# Reading a Nanobody Interface: Glucose-1-Phosphate Adenylyltransferase

The target is glucose-1-phosphate adenylyltransferase from Chloroflexota, an enzyme that makes ADP-glucose for glycogen synthesis; the sequence shown may be only one of its domains. The binder is a nanobody of 112 residues. The interfaces here are models, and every effect on binding is a prediction scored from them, not a measurement.

Target sequence: MQLTNAADLLALNRHYLTTGGDTPQLAPRTVGQHTHLITPLRIEEGTTIGPGCVIGPRVYIERNCRIGADVLIKDAVILRDTVIEDGKQVVGEVVS

Starting design: EVQLVESGGGLVQAGGSLRLSCVASGITLEDDMLAWYRQPPGNERDWVATIYKERPFYADSVKGRFTVSRDNAKNTLYLQMNSLEPEDTATYYCWDDDNRIWGQGTLVTVSS

The predicted pose of the binder on its target:
């Protein structure tokens, strides 16, 4: 697979998370109330997640991201130091 | 055999409404993460809406016009589509994320 676009990164992410098993690799700094984390899922350190979110499945969130309230993230890669505003939906995307 | 079967598509004028249904057999939709996707002619399949734990989420292009819901007793996922626009013309697919199963699709054509 040649990693030249977002579709290639999403395919690689899906493969990596699936072959790594269903155990979450979760290191977020904070997770707000009523947020659902759905495996397979990886969240690196330093990331904060607001309340009321649905995160996963097949999501990789790199370090030091700020995820707002009421966010959906699904089938996605969130690159380091990214801010996702309240009420956003990230589906099938790579966001930086 | 596990199947998802969509219905309710058809030809409708701009500004009109349609309700799509997706009936599951061989599996139970209860608590599954369910979604609608659509594939416009000649384009890739795009995400439309997701429902999880009674929490609906919508693509920006359909927010306020479309409503996703489920009826677990009927093992059915719904998409109510209002204020339809020609850009909504596509084949609509239901998706069960937990079982990773697509439906066969139902065609929606919105004429101006």

Residues are numbered sequentially along each chain, not by an antibody scheme. The binding loops are CDR1, CDR2 and CDR3.

The starting design is the first template. In its modelled pose, CDR2 does much of the work. Binder Y52 lies against target H36, I38 and V54, and K53 also touches H36. Binder F57 covers target V54 and L72, while R55 hydrogen-bonds to the backbone of G52. In CDR1, M33 rests on target P57 and K74. Framework W47 covers target L72, Q89 and V91. In CDR3, D97 forms salt bridges with target R58 and K74, though the like-charged D75 is close by.

Each mutant below is compared with the current template, which changes only when a mutant is predicted to be better.

## Mutant 1: Y52D and D97N

Q: Is binding to the target diminished in the Y52D, D97N variant?

A: Yes, it is predicted to be greatly diminished, and the template stays. Y52 had covered target H36, I38 and V54, and D97 had paired with target R58 and K74. The mutant has no reliable modelled placement. Asparagine carries no charge to keep those salt bridges, and aspartate is a poor stand-in for an aromatic ring, which probably explains the loss. The two effects cannot be separated.

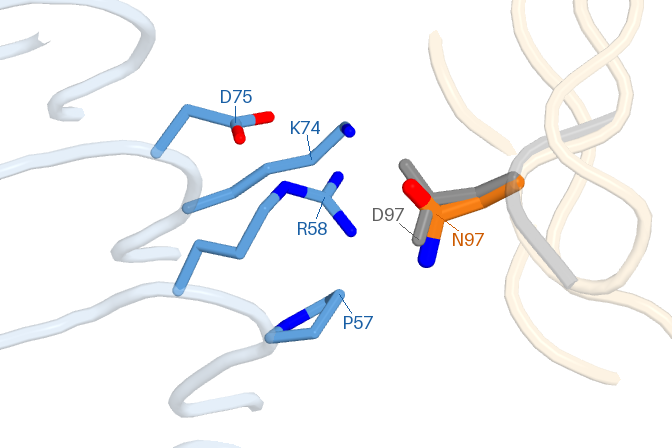
D97N near target P57, R58, K74 and D75, with the variant laid onto the earlier pose; the old side chain is gray, the new one orange and the target blue. Here and below, any dashes link polar atoms that lie close in one sampled model; the text goes by what most predictions agree on, which may be fewer bonds.

## Mutant 2: M33P and D97G

Q: I'm sorry to bother you, but could you say whether M33P with D97G is a favourable change for binding the target?

A: Unfavourable, by a large predicted margin, so the template is kept. M33 had touched target P57 and K74 from CDR1, and D97 had its two salt bridges. The model cannot place the mutant with confidence. Glycine has no side chain to offer target R58 and K74, a likely part of the problem; the share due to M33P is unknown.

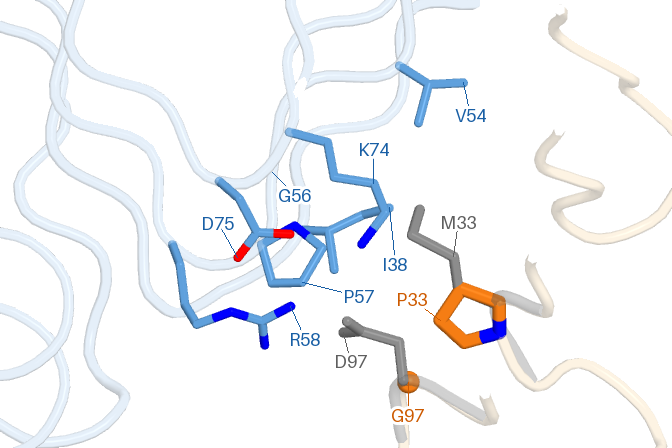
M33P and D97G near target I38, V54, G56, P57, R58, K74 and D75, with the variant laid onto the earlier pose.

## Mutant 3: F57S and D97E

Q: My supervisor asked me to check this, so I would be grateful for your help: is the F57S, D97E version a better binder than the template?

A: No, it is predicted to be a much poorer binder, and the template remains. F57 had covered target V54 and L72; serine is small and polar, so it probably leaves that greasy patch exposed. Glutamate keeps the negative charge of D97 but is longer. No dependable pose emerges, and the pair does not show which substitution matters more.

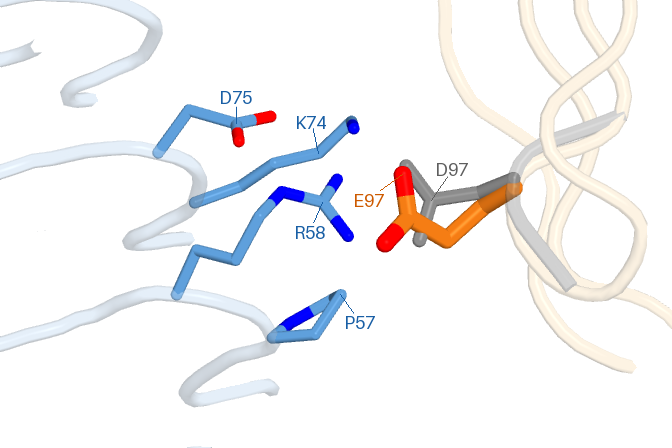
D97E near target P57, R58, K74 and D75, with the variant laid onto the earlier pose.

## Mutant 4: Y52G

Q: Rank Y52G against the template: which binds the target more strongly?

A: The template is predicted to bind far more strongly, and it stays. This substitution stands alone, so the result belongs to position 52 in CDR2. Tyrosine had rested on target H36, I38 and V54. Glycine has no side chain to fill that space, the probable reason that the modelled interface is no longer trustworthy.

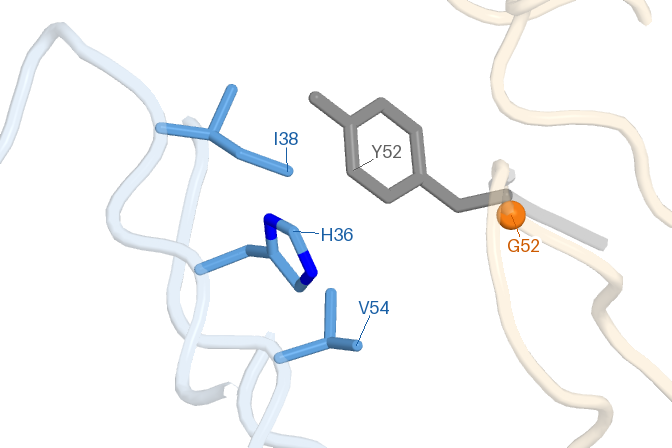
Y52G near target H36, I38 and V54.

## Mutant 5: M33W and T50W

Q: What's M33W with T50W likely to do to binding?

A: Likely diminish it, according to the prediction, so the template is unchanged. M33 had contacted target P57 and K74, while T50 in CDR2 had only a slight contact with target L72 and K74. The mutant's pose is unreliable. Two bulky tryptophans may be too large for the space available, but the pair leaves their separate effects unknown.

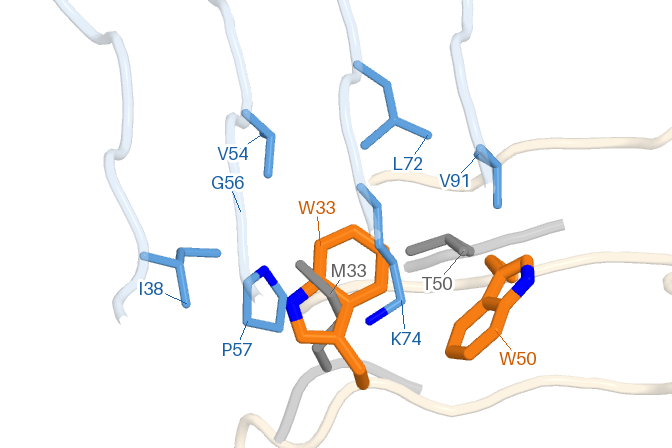
M33W and T50W near target I38, V54, G56, P57, L72, K74 and V91.

## Mutant 6: Y52F and D97S

Q: Should Y52F with D97S be considered a gain-of-binding variant?

A: No, it is predicted to lose a great deal of binding, and the template holds. Phenylalanine keeps the ring of Y52 and drops only its hydroxyl. Serine, though, removes the charge that D97 had used with target R58 and K74, which is the more obvious loss. That remains an inference, since the mutant has no secure pose and the substitutions came together.

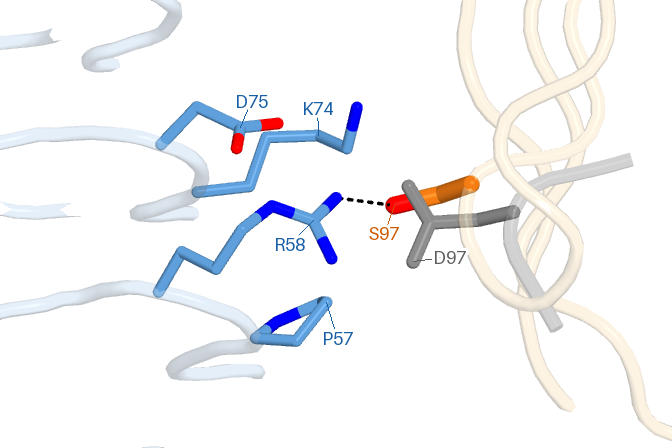
D97S near target P57, R58, K74 and D75.

## Mutant 7: T50L and Y52R

Q: Is binding to the target diminished in the T50L, Y52R variant?

A: Yes, greatly diminished in the prediction; the template stays. T50 had made only a slight contact with target L72 and K74, whereas Y52 had lain across H36, I38 and V54. Arginine puts a charge where an aromatic ring had met target I38 and V54, a plausible cause of the loss. The model does not settle on a pose, and T50L cannot be judged separately.

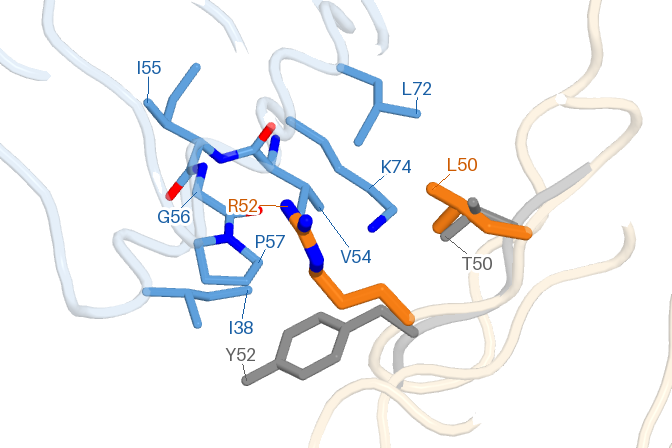
Y52R and T50L near target I38, V54, I55, G56, P57, L72 and K74, with the variant laid onto the earlier pose.

## Mutant 8: F57I and Y58T

Q: I'm sorry to bother you, but could you say whether F57I with Y58T is a favourable change for binding the target?

A: Neutral: predicted binding is about the same, so the template is retained. Isoleucine still covers target V54 and L72, as F57 did, probably because it too is greasy. Binder Y58 had only grazed target Q89; T58 instead makes a hydrogen bond from its backbone to target K74. The whole pose differs, so the contacts are not a like-for-like comparison.

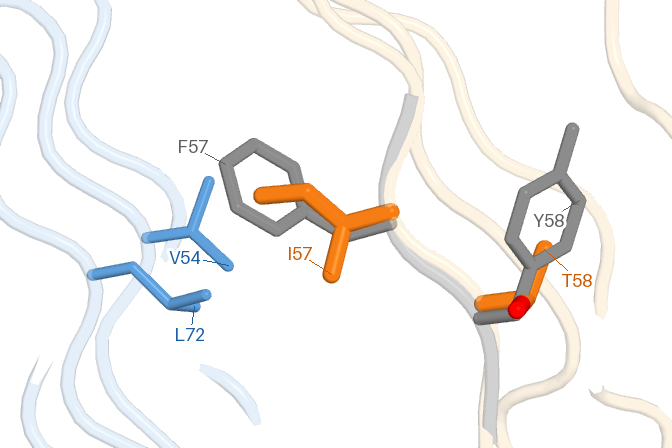
F57I and Y58T near target V54 and L72, with the old binder laid onto the new pose.

## Mutant 9: F57L

Q: My supervisor asked me to check this, so I would be grateful for your help: is the F57L version a better binder than the template?

A: No, it is predicted to be a poorer binder, and the template remains. F57 had covered target V54 and L72. Leucine is also greasy but lacks the aromatic ring, so greasiness alone does not seem to guarantee a fit. With no dependable pose, the contacts do not explain the result further.

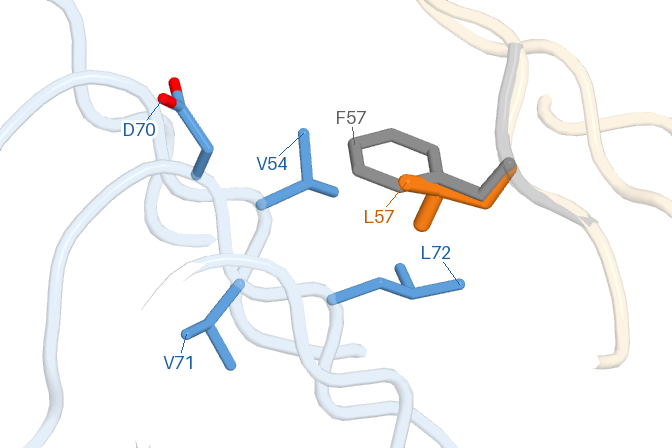
F57L near target V54, D70, V71 and L72, with the variant laid onto the earlier pose.

## Mutant 10: Y52Q and Y58R

Q: Rank Y52Q with Y58R against the template: which binds the target more strongly?

A: The template, by a wide predicted margin, and it stays. Y52 had rested on target H36, I38 and V54, while binder Y58 had only brushed Q89. Glutamine is polar and has no ring, so it probably covers I38 and V54 poorly. The modelled placement is unreliable, and the part played by Y58R is unclear.

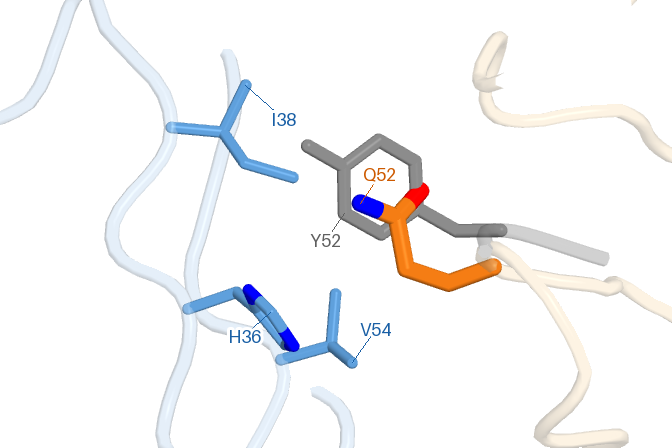
Y52Q near target H36, I38 and V54.

## Mutant 11: D97W

Q: What's D97W likely to do to binding?

A: Likely diminish it severely, in the prediction; the template is unchanged. This lone substitution tests position 97 directly. Aspartate had formed salt bridges with target R58 and K74. Tryptophan is large and uncharged, so it cannot replace them, and no convincing pose is found.

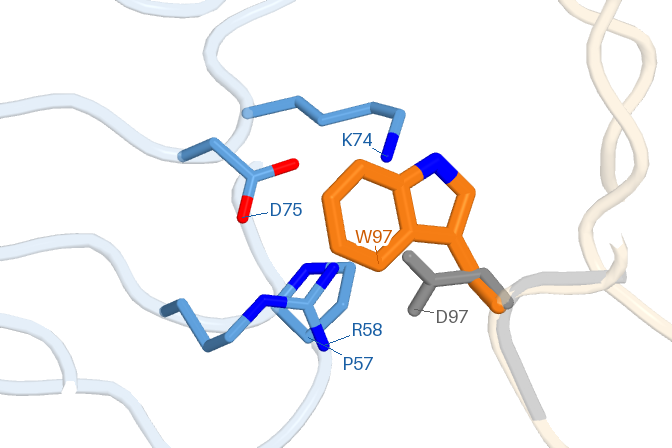
D97W near target P57, R58, K74 and D75, with the variant laid onto the earlier pose.

## Mutant 12: Y52P and R55K

Q: Should Y52P with R55K be considered a gain-of-binding variant?

A: No, it is predicted to lose much of its binding, and the template holds. Proline lacks the ring that Y52 had set against target H36, I38 and V54, a probable cause. Lysine keeps the positive charge of R55, which had hydrogen-bonded to the backbone of target G52. The mutant has no firm pose, so the blame cannot be divided.

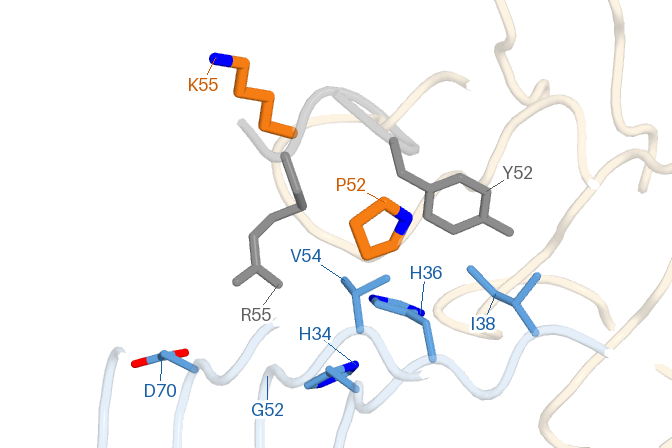
R55K and Y52P near target H34, H36, I38, G52, V54 and D70.

## Mutant 13: R55S and D97V

Q: Is binding to the target diminished in the R55S, D97V variant?

A: Yes, and by a large amount in the prediction, so the template stays. R55 had hydrogen-bonded to the backbone of target G52, and D97 had paired with R58 and K74. Both replacements are uncharged, and valine cannot form D97's salt bridges, which probably contributes. The model gives no pose worth reading closely.

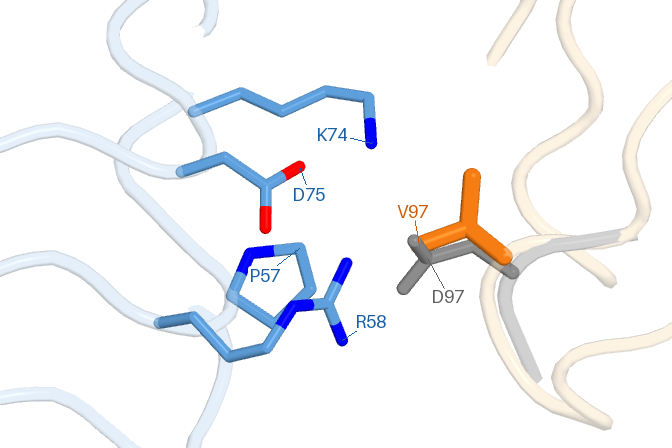
D97V near target P57, R58, K74 and D75, with the variant laid onto the earlier pose.

## Mutant 14: Y52W and F57D

Q: I'm sorry to bother you, but could you say whether Y52W with F57D is a favourable change for binding the target?

A: Unfavourable, strongly so in the prediction, and the template is kept. Tryptophan remains aromatic where Y52 had met target H36, I38 and V54. Aspartate, however, puts a negative charge where F57 had covered V54 and L72, a likely mismatch. Confidence in the pose is lost, and the two effects stay entangled.

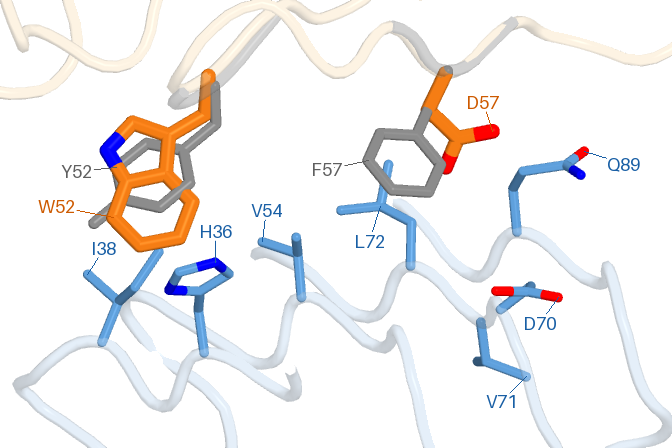
Y52W and F57D near target H36, I38, V54, D70, V71, L72 and Q89, with the variant laid onto the earlier pose.

## Mutant 15: P56T and R100E

Q: My supervisor asked me to check this, so I would be grateful for your help: is the P56T, R100E version a better binder than the template?

A: Yes, it is predicted to be much the better binder, and it becomes the new template. In CDR3, R100 had no steady target contact; E100 forms a salt bridge with target R58, as opposite charges can. Position 56 in CDR2 has no steady contact before or after. Elsewhere, Y37 gains a hydrogen bond to target K74 and R55 reaches V54, while M33 loses K74. The contacts point towards R100E, but no mutant isolates it.

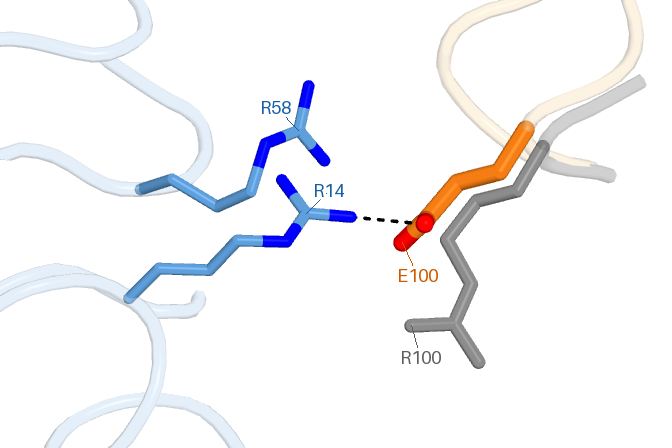
R100E near target R14 and R58.

## Mutant 16: D97I

Q: Rank D97I against the template: which binds the target more strongly?

A: The template is predicted to bind far more strongly, so it stays. In this template D97 touches target P57 as well as pairing with R58 and K74. Isoleucine is greasy and uncharged, so the salt bridges cannot survive, the probable reason for the loss. The mutant has no reliable pose.

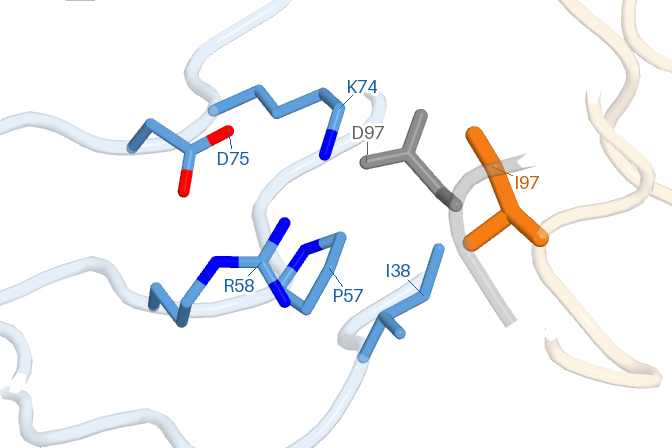
D97I near target I38, P57, R58, K74 and D75.

## Mutant 17: M33L

Q: What's M33L likely to do to binding?

A: Likely enhance it: the prediction is plainly better, and this mutant becomes the template. Leucine in CDR1 still rests on target P57, as methionine did, and both are greasy. T50 now also contacts target L72. That added contact may help, but the retained one at position 33 does not itself explain the gain.

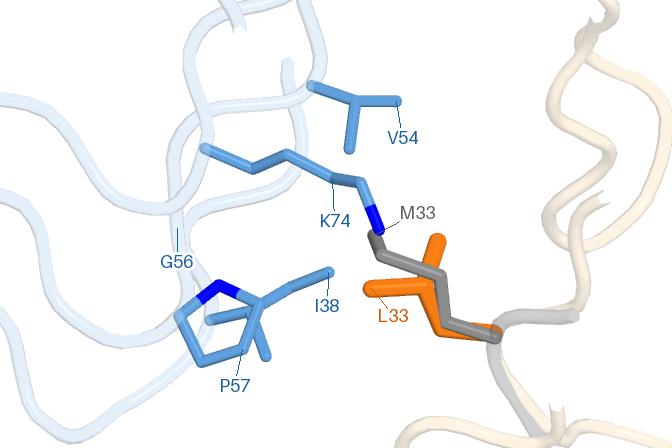
M33L near target I38, V54, G56, P57 and K74.

## Mutant 18: R55H and F57W

Q: Should R55H with F57W be considered a gain-of-binding variant?

A: No, it is predicted to lose a great deal of binding, and the template holds. R55 had hydrogen-bonded to the backbone of target G52, touched V54 and formed a salt bridge with D70; H55 has only a slight contact with G52. W57 still covers target V54, V71 and L72 and adds a hydrogen bond to the backbone of D70. Binder Y58 and E100 also gain bonds, to target Q89 and R58. The lost arginine contacts are the likelier cause, though the pair is not separated.

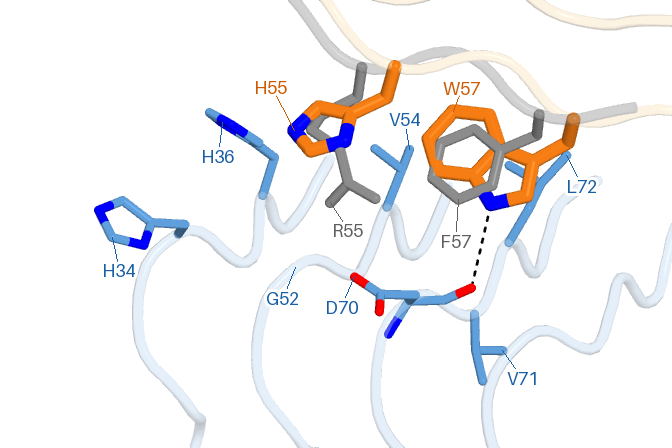
F57W and R55H near target H34, H36, G52, V54, D70, V71 and L72.

## Mutant 19: L33P and N99Y

Q: Is binding to the target diminished in the L33P, N99Y variant?

A: No; it is predicted to be plainly enhanced, and this mutant becomes the template. In CDR1, P33 exchanges target P57 for I38, one greasy neighbour for another. Position 99 in CDR3 has no steady contact before or after. Elsewhere, E54 now touches target H36, the backbone of D97 hydrogen-bonds to R58, and E100 adds a salt bridge with R14. These gains may account for the improvement, but neither substitution can claim it alone.

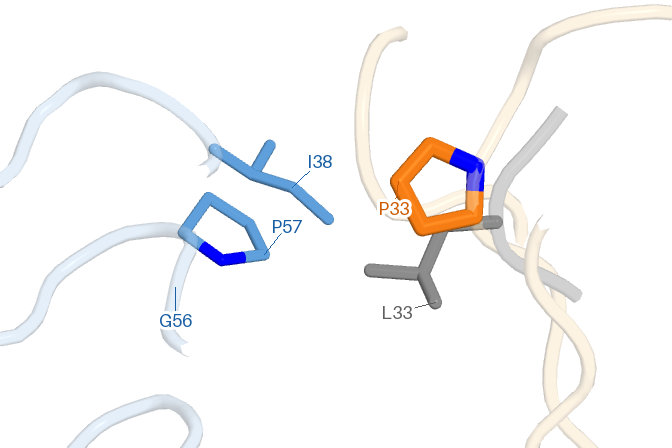
L33P near target I38, G56 and P57.

## The overall best

The last mutant is the overall best, with predicted binding far better than the starting design's and a confidently modelled interface. It differs from the start by M33P, P56T, N99Y and R100E.

Final design: EVQLVESGGGLVQAGGSLRLSCVASGITLEDDPLAWYRQPPGNERDWVATIYKERTFYADSVKGRFTVSRDNAKNTLYLQMNSLEPEDTATYYCWDDDYEIWGQGTLVTVSS

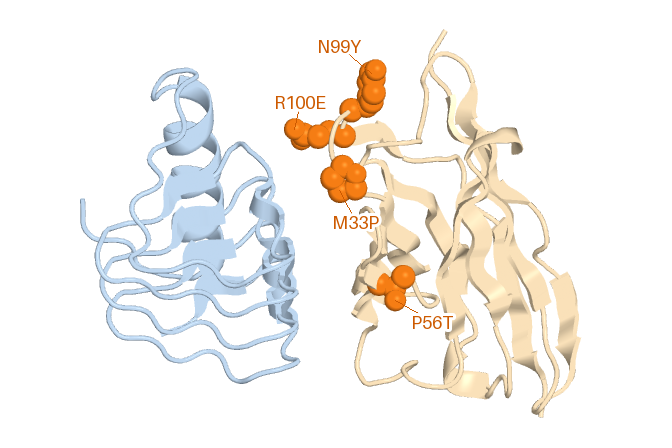
The whole final complex, with the target pale blue, the binder pale orange and the side chains that differ from the start shown as orange spheres.

## What this target wants from a binder

The predictions favor a greasy, aromatic centre flanked by well-matched charges. At position 52, tyrosine meets target H36, I38 and V54. All seven replacements fare far worse, but only Y52G was tried alone; even the aromatic replacements failed, each beside another substitution. At position 57, a greasy side chain suits target V54, V71 and L72. Phenylalanine is the safest choice: isoleucine held level alongside Y58T, while leucine alone was worse.

Position 97 calls for aspartate, facing target R58 and K74. Every replacement fares far worse, including tryptophan and isoleucine alone. Even glutamate failed, though beside F57S, so negative charge may not be enough. Position 100 appears to favor glutamate, which can pair with target R58 and R14, although its arrival with P56T leaves some doubt.

Arginine is favored at position 55, where it reaches target G52, V54 and D70; lysine, serine and histidine all accompanied large losses, always in pairs. Position 33 is more tolerant and depends on its surroundings. Leucine helped alone, and proline came with a loss beside D97G but a gain beside N99Y in the later template. Framework W47 covers target L72, Q89 and V91 throughout, but was never varied.

What to avoid, on these predictions, is removing the aromatic ring at 52, the aspartate at 97 or the arginine at 55, or placing small polar or charged groups against the greasy patch at 57.